# Fitting a nanobody to a helical face of an isomerase

How can a binder cover a surface where charged and hydrophobic side chains lie side by side? Burying carbon is generally favorable, but burying a charge costs energy unless a partner replaces the lost water. A largely helical site on 5-carboxymethyl-2-hydroxymuconate isomerase from Alphaproteobacteria poses this problem.

Target sequence: MPHVIVEYSANLEDTLDVSGLIDDVHRCAIDSKVADIAAIRTRAERRSNARVGDGNPANAFVHVTARLRIGRSEEIRTALAEALLAVIDKRMTRAFEKHPTAITVEIEEIDNITARKNTVRSAAGRAA

Starting nanobody: EVQLVESGGGLVQAGGSLRLSCVASGITISNHRMAWYRQPPGNERDWVATISKGFTHYADSVKGRFTVSRDNAKNTLYLQMNSLEPEDTATYYCWDGYAQIWGQGTLVTVSS

Backbone model:
């Protein structure tokens, strides 16, 4: 863990380079030093069924959740949220020209008692 | 009426400096996420810098040369541009991320 989850409304598909957004969001998580690179899992989910604000079909959303184990300071979590927002600003220029877009970044904490994981490094037979 | 009006653009020699201003009217920007974008001639608009809640972020191409700031008393966003290069030539746009409005742009031309 972390899980970095990007949800976006389908009407952004023509203006959003989703692969580039995922790459930059993932790099942002790496650079934040909140976890070992081998534990970071970044993904995007297209949402074809959405209502945003007053329901105008031009309205769009992007929601980024970074799910971390507890134990990072408020300063670290705030810096990550702000860095993720800057990635959105960089990657969504074309979308902002075309769509009123609701944007949220949230840092979610989960306790370390109920989580179980491995990493791609440990699964490859390397030291964790 | 909510407006953002950029100013401070012009012609400058490579290595020079300019400060861009973006004056907001009809809205108070003091706590808003604000950004600068630029559009080089014949190209798409690119992100330059963001300021939000005391945090600033910069595109790699401008990091260390440009500084975004704001003056809440003047309801104004600034972009200080130092060590300008010909590839910085563009129309610069102010953007309010909360209201999602754009200014009309100010042209910066950097001569070699």
């Amino acid at each position: 863990m972390p899980h970095v989850i990007v949800e976006y409304s389908a009407n952004l598909e023509d203006t959003l380079d989703v692969s580039g957004l995922i790459d930059d969001v993932h790099r942002c998580a790496i650079d934040s030093k909140v976890a070992d690179i081998a534990a970071i899992r970044t993904r995007a989910e297209r949402r074809s069924n959405a209502r945003v604000g007053d329901g105008n079909p031009a309205n769009a959303f992007v929601h980024v959740t970074a799910r971390l184990r507890i134990g990072r300071s408020e300063e670290i979590r705030t810096a990550l949220a702000e860095a993720l927002l800057a990635v959105i600003d960089k990657r969504m220029t074309r979308a902002f020209e075309k769509h009123p877009t609701a944007i949220t970044v949230e840092i979610e904490e989960i306790d370390n008692i109920t989580a179980r994981k491995n990493t791609v490094r440990s699964a490859a037979g390397r030291a964790a | 009426e909510v407006q953002l009006v950029e100013s401070g653009g012009g012609l400058v020699q490579a290595g020079g400096s300019l400060r861009l201003s973006c004056v907001a009217s009809g809205i108070t920007i003091s706590n808003h996420r604000m950004a600068w974008y630029r559009q080089p001639p014949g190209n798409e608009r690119d992100w330059v810098a963001t300021i939000s809640k005391g945090f600033t972020h910069y595109a790699d191409s401008v990091k260390g040369r440009f500084t975004v700031s704001r003056d809440n008393a003047k309801n104004t966003l600034y972009l200080q541009m130092n060590s300008l290069e010909p590839e910085d030539t563009a129309t610069y746009y102010c953007w309010d991320g909360y209201a999602q409005i754009w200014g009309q742009g100010t042209l910066v031309t950097v001569s070699s």

All structures and binding effects here are computed, not measured. Numbering runs sequentially along each chain rather than following an antibody scheme. Each round mutates the baseline, the best nanobody so far.

## The CDR loops at the interface

Problem 1: Binder R33, in CDR1, lies against target L85 and forms a salt bridge with target D89. What does R33N do?

Solution: Predicted binding is much weaker, and the model cannot place the nanobody reliably. Asparagine probably lacks the reach and charge to replace arginine.

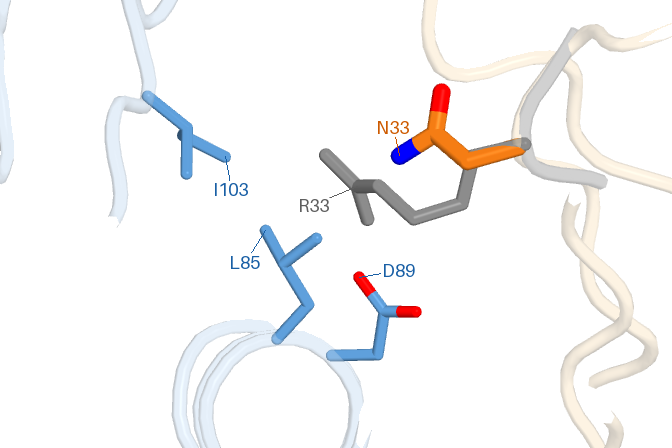
R33N overlaid on the baseline pose, with the old side chain gray, the new one orange, and target L85, D89 and I103 blue. The close-ups each come from a single predicted structure, whose polar contacts are dashed; the text counts only contacts that most of the models share.

Problem 2: In the binder's CDR2, K53 grazes target E82, while F55 covers target T78, A79 and E82. How do K53R and F55E fare together?

Solution: The variant is a far poorer predicted binder, with no dependable pose. Repulsion between the new glutamate and target E82 is plausible, though the mutations are not separated.

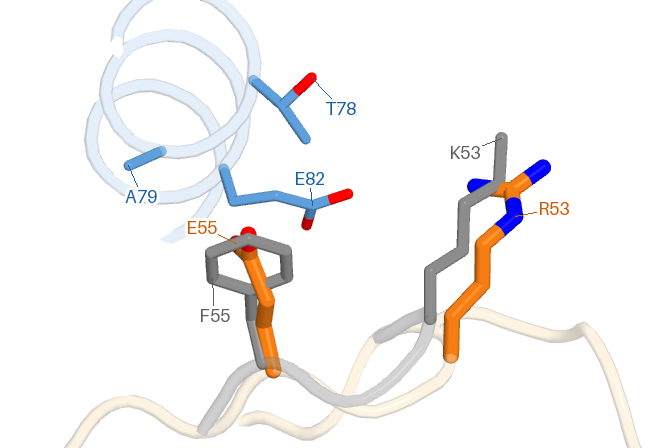
K53R and F55E overlaid on the baseline pose near target T78, A79 and E82.

Problem 3: Binder R33 pairs with target D89, and binder S52, in CDR2, hydrogen-bonds to target E82. What follows from R33T with S52D?

Solution: Predicted binding is sharply reduced, and the placement is uncertain. Losing the salt bridge and bringing two carboxylates together could both contribute.

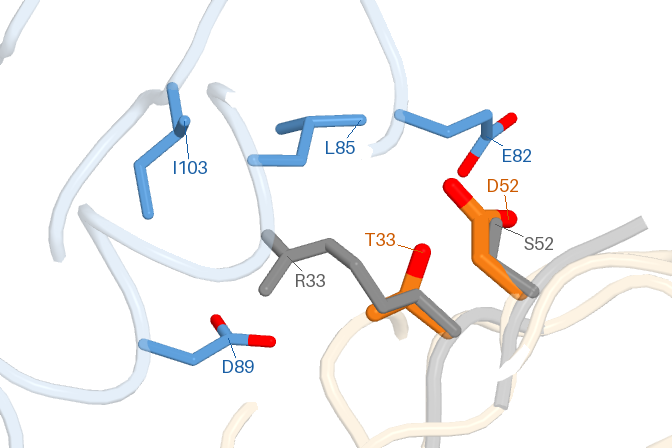
R33T and S52D overlaid on the baseline pose near target E82, L85 and D89.

Problem 4: Binder Q100, in CDR3, touches target T101 and hydrogen-bonds to its backbone. What about Q100W?

Solution: Predicted binding is far weaker. No convincing complex emerges; a rigid indole may be unable to reproduce glutamine's backbone bond.

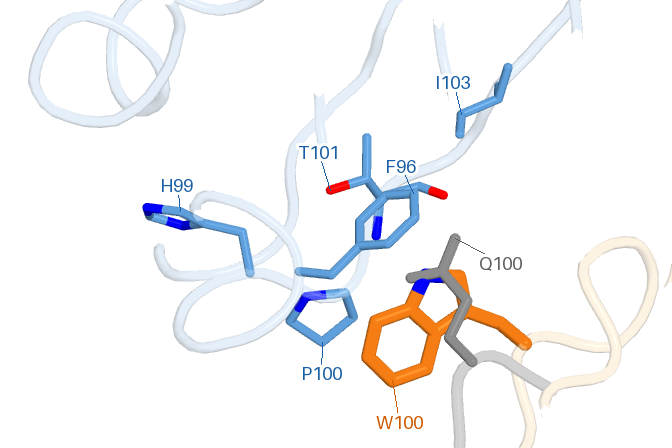
Q100W beside target F96, H99, P100 and T101.

Problem 5: Binder H57, in CDR2, rests on target E82, A83 and A86. How does H57K compare?

Solution: It gives a much poorer predicted binder with no trustworthy pose. Although lysine could complement target E82, the two alanines may suit a flat ring more than a flexible, charged chain.

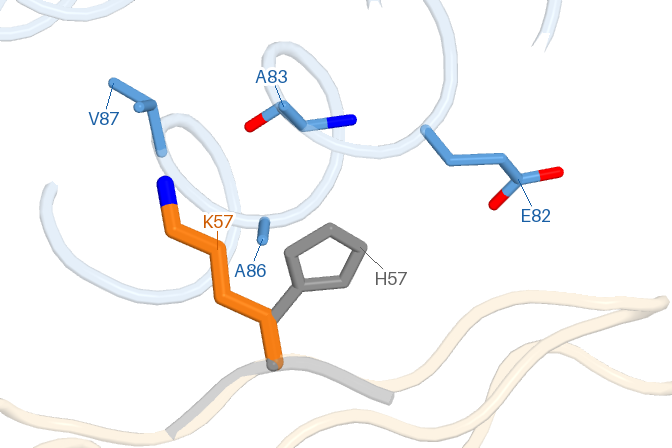
H57K overlaid on the baseline pose near target E82, A83 and A86.

Problem 6: Binder R33 meets target L85 and D89, and binder F55 spans target T78, A79 and E82. What do R33K and F55S do?

Solution: Predicted binding is greatly reduced, so the starting design remains the baseline. The pose is unresolved, and either the shorter cation or the missing ring might be responsible.

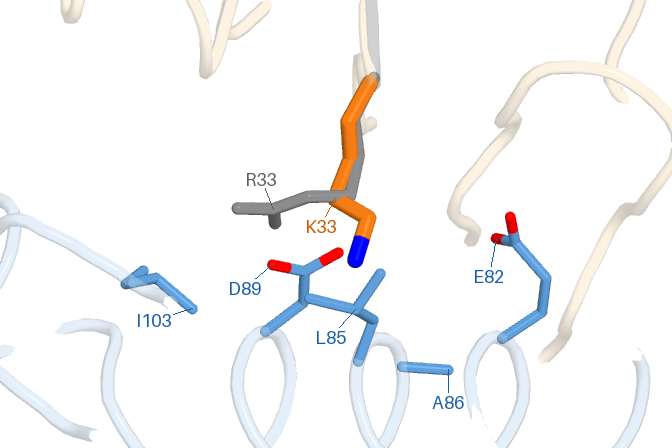
R33K overlaid on the baseline pose near target L85, A86 and D89.

## CDR2 and CDR1 along the helix

Problem 7: Binder F55 covers target T78, A79 and E82, while binder H57 covers target E82, A83 and A86. What comes of F55I with H57F?

Solution: Predicted binding is improved, and both mutations enter the baseline. Binder I55 touches only target E82, while F57 keeps histidine's partners. A phenyl ring may match the alanines better, but this round alone cannot assign credit.

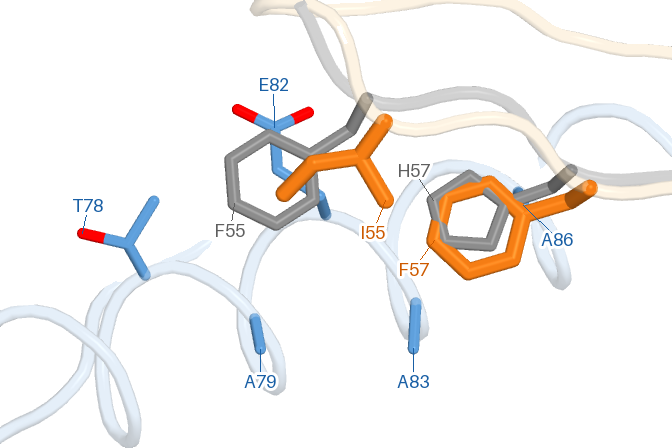
F55I and H57F along target T78, A79, E82, A83 and A86.

Problem 8: Binder R33 still contacts target L85 and D89. What happens with R33K alone?

Solution: Predicted binding is weaker. The nanobody adopts a different pose, with its K33 against target F96. Positive charge alone seems insufficient, perhaps because arginine's length and branched tip matter.

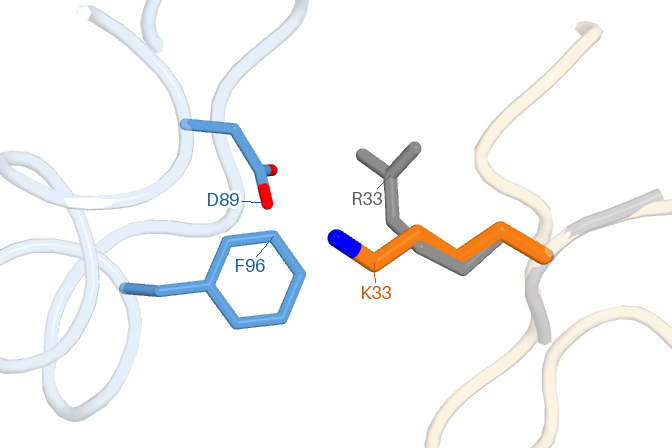
R33K near target D89 and F96, with the baseline overlaid on the variant's pose.

Problem 9: R33L puts a hydrophobic side chain where arginine meets target L85 and D89. What results?

Solution: This is a far poorer predicted binder, without a reliable placement. Leucine might suit target L85, but offers the aspartate no partner.

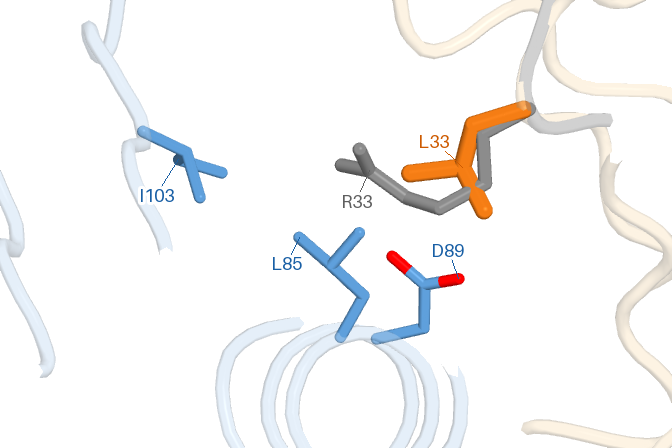
R33L overlaid on the baseline pose near target L85, D89 and I103.

Problem 10: Binder R33 and S52 engage target D89 and E82, respectively. How does R33Q with S52G fare?

Solution: Predicted binding is much reduced, and the complex is poorly defined. Each mutation probably deprives a carboxylate of its favored partner, though their shares are unknown.

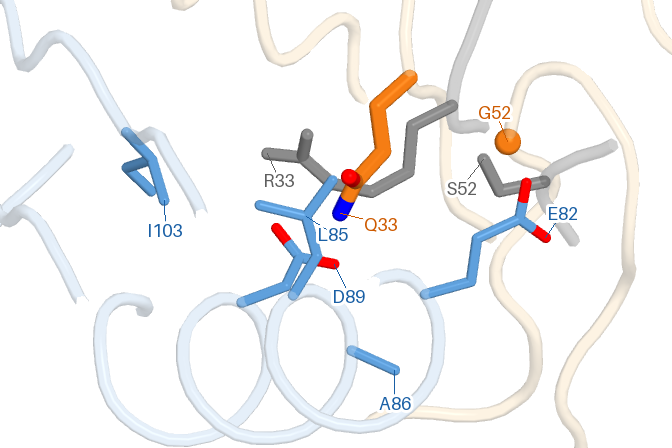
R33Q and S52G near target E82, L85 and D89.

Problem 11: Binder A35, in CDR1, lightly brushes target D89, and binder F57 lies on target E82, A83 and A86. What do A35H and F57Y do together?

Solution: Predicted binding is far weaker, with no credible pose. Histidine might crowd the space around target D89, but tyrosine could also contribute.

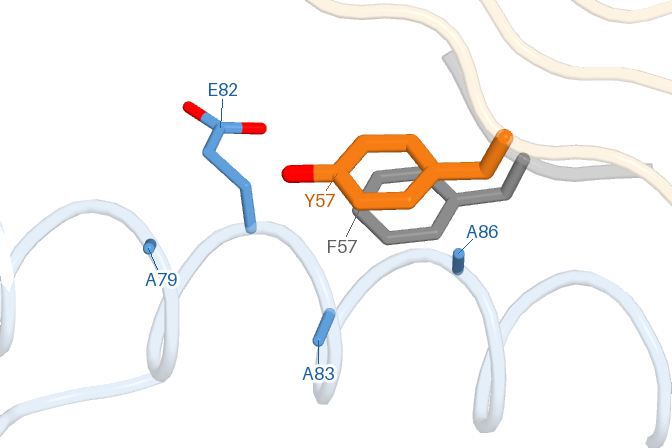
F57Y beside target A79, E82, A83 and A86.

Problem 12: What does F57Y do alone, where phenylalanine covers target E82, A83 and A86?

Solution: Predicted binding is reduced, though less than in round 11, suggesting that A35H adds harm there. Tyrosine keeps those contacts and hydrogen-bonds to the backbone of target A83, while binder E44 gains contact with target R94. These gains do not explain the result; stripping water from the hydroxyl may cost more than its bond repays.

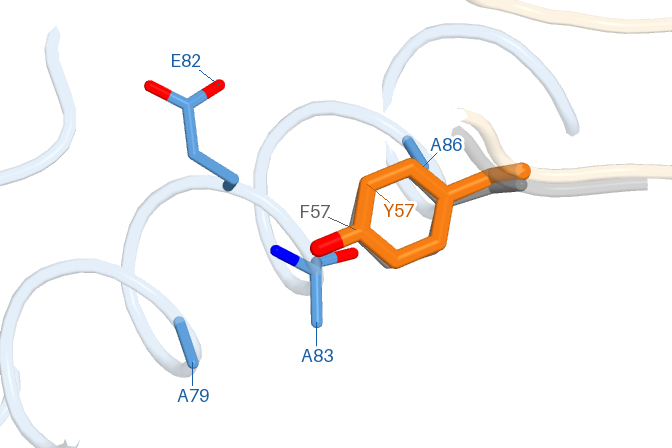
F57Y against target A79, E82, A83 and A86.

## Around target E82 and D89

Problem 13: Binder I55 contacts only target E82. What is the effect of I55Y?

Solution: The variant is a better predicted binder and becomes the baseline. Tyrosine reaches target T78 and A79 as well as E82, so broader coverage of the helix is the likely benefit.

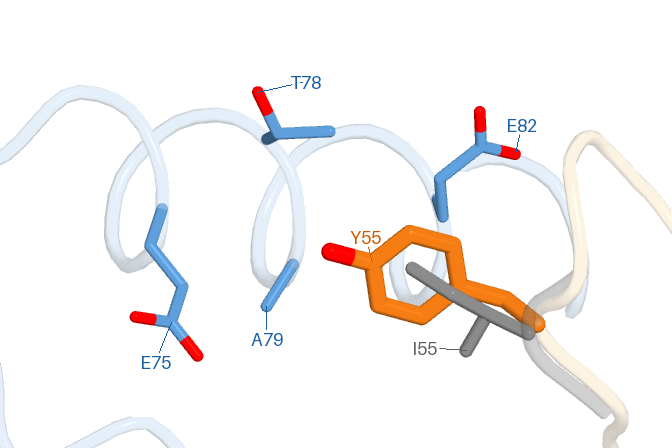
I55Y beside target E75, T78, A79 and E82.

Problem 14: Binder S52 hydrogen-bonds to target E82. How does S52G perform by itself?

Solution: Predicted binding is much weaker. Glycine makes no consistent contact, and binder Y55 loses its hold on target T78 and A79. Serine may both satisfy the glutamate and steady the loop.

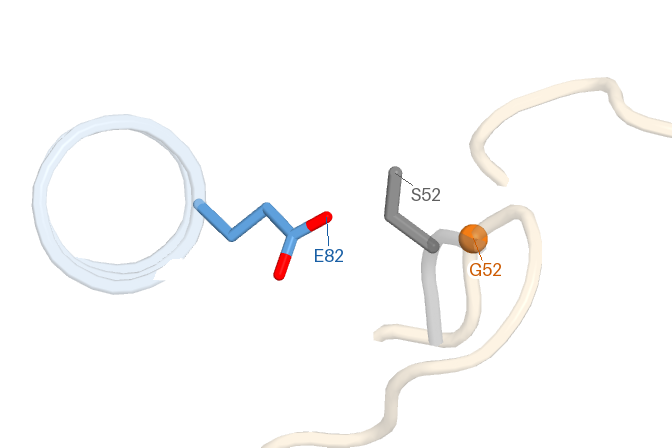
S52G next to target E82.

Problem 15: In CDR2, binder T50 hydrogen-bonds to target D89, as binder S52 does to target E82. What follows from T50R with S52N?

Solution: Predicted binding is greatly reduced. In a shifted pose, binder R50 bonds to target D89 through its carboxylate and backbone, hydrogen-bonds to target T93 and touches target F96. Binder N52 has no stable partner.

Binder R33 leaves target L85 and D89 for target F96 and the T101 backbone, while binder Y37 gains a hydrogen bond to target E97. The new arginine appears to displace the old one, and the added contacts apparently fail to compensate.

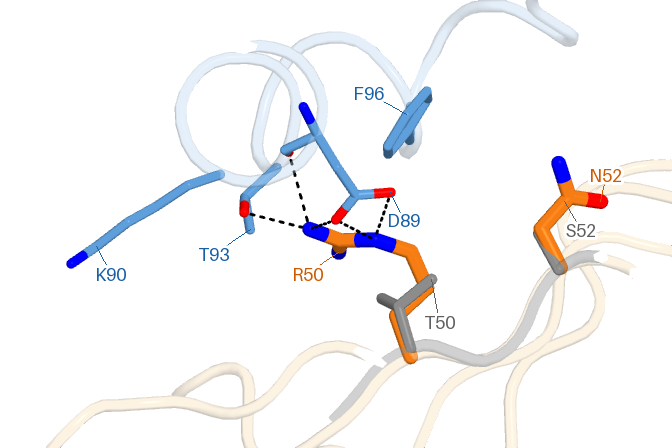
T50R and S52N with target D89, K90, T93 and F96, the baseline overlaid on the variant's pose.

Problem 16: Binder S52 bonds to target E82, and binder F57 rests on target E82, A83 and A86. What about S52N with F57Y?

Solution: The pair makes a poorer predicted binder. Asparagine touches and hydrogen-bonds to target E82, while tyrosine keeps the ring contacts and again bonds to target A83's backbone. Given round 12, F57Y could account for the loss, leaving asparagine's effect unclear.

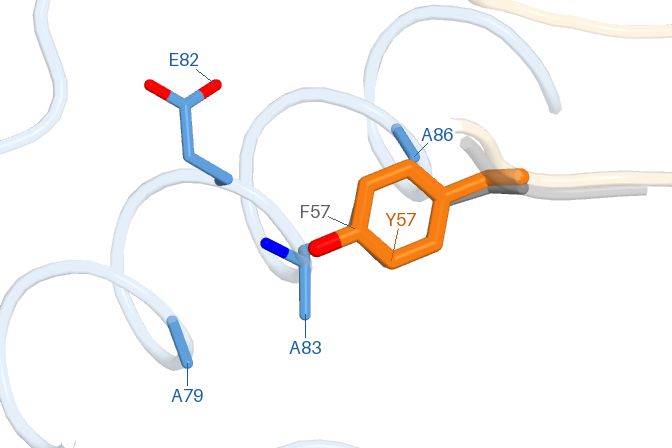
F57Y near target A79, E82, A83 and A86.

Problem 17: S52L replaces the serine that hydrogen-bonds to target E82. How does it compare?

Solution: Predicted binding is far weaker. Leucine touches the glutamate but cannot hydrogen-bond to it, probably shielding the charge from water without compensation.

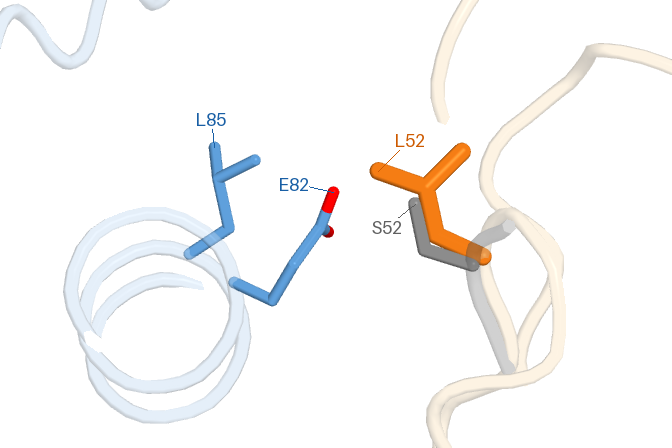
S52L beside target E82 and L85.

Problem 18: Binder Y55 lies across target T78, A79 and E82. What does Y55F do?

Solution: Predicted binding is essentially unchanged, and the baseline keeps tyrosine. Phenylalanine makes the same contacts, suggesting that the ring matters more than the hydroxyl. This variant differs from the start only by H57F, which points to that mutation as the source of round 7's gain.

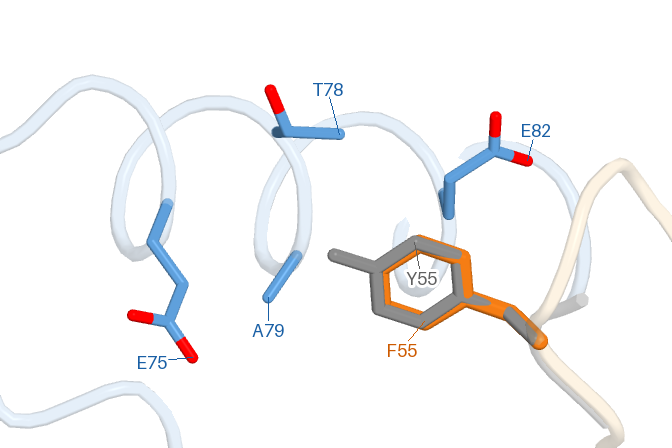
Y55F beside target E75, T78, A79 and E82.

Problem 19: Binder R33 leans on target L85 and pairs with target D89. How does R33N fare on the present baseline?

Solution: Predicted binding is again sharply reduced. Asparagine touches target L85 and hydrogen-bonds to target D89, while binder T50 and K53 gain contacts with target A86 and E82, respectively. A neutral hydrogen bond seems a poor substitute for arginine's salt bridge.

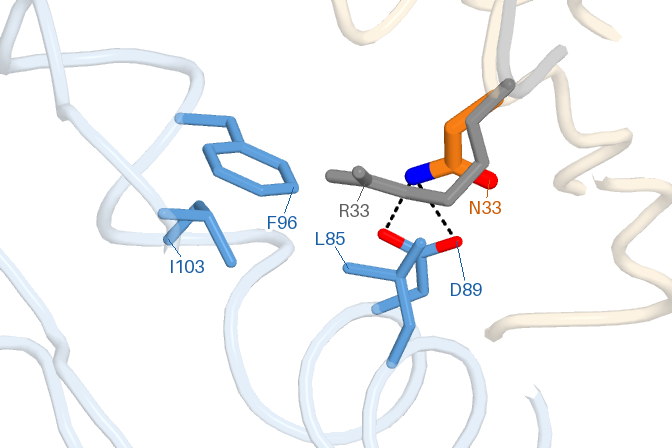
R33N near target L85, D89, F96 and I103.

## The whole interface

The best design comes from round 13. It carries F55Y and H57F relative to the start and is a far better predicted binder, with a confidently modelled interface.

Final nanobody: EVQLVESGGGLVQAGGSLRLSCVASGITISNHRMAWYRQPPGNERDWVATISKGYTFYADSVKGRFTVSRDNAKNTLYLQMNSLEPEDTATYYCWDGYAQIWGQGTLVTVSS

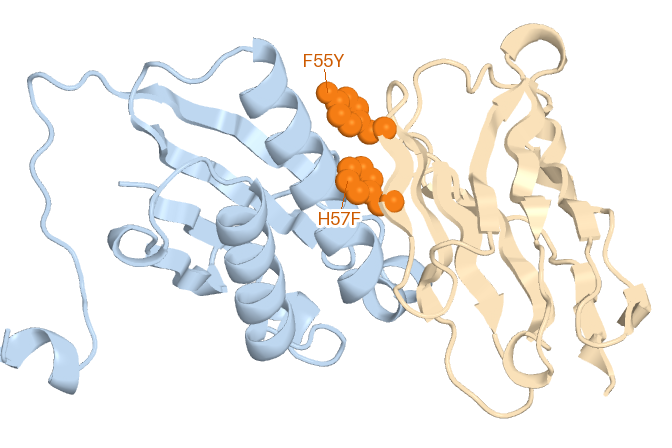
The final complex, with the target pale blue, the binder pale orange, and the F55Y and H57F side chains as orange spheres.

The predictions favor specific polar partners for the target's acids: arginine at binder position 33 for target D89, supported by binder T50, and a small hydrogen-bond donor, serine, at position 52 for target E82. Beside these, they favor aromatic rings on the helix, with tyrosine or phenylalanine at binder position 55 and phenylalanine at 57.

Binder Q100 holds the backbone of target T101. Binder Y37, R45, W47 and W95 cover target D89, K90, T93, F96 and E97, although no round tests them.

For predicted binding, avoid replacing binder R33, even with lysine, and avoid glycine or leucine at 52, lysine or tyrosine at 57, and tryptophan at 100. Acids facing target E82 and added bulk at binder positions 35 and 50 also look unfavorable, though that evidence comes only from paired mutations.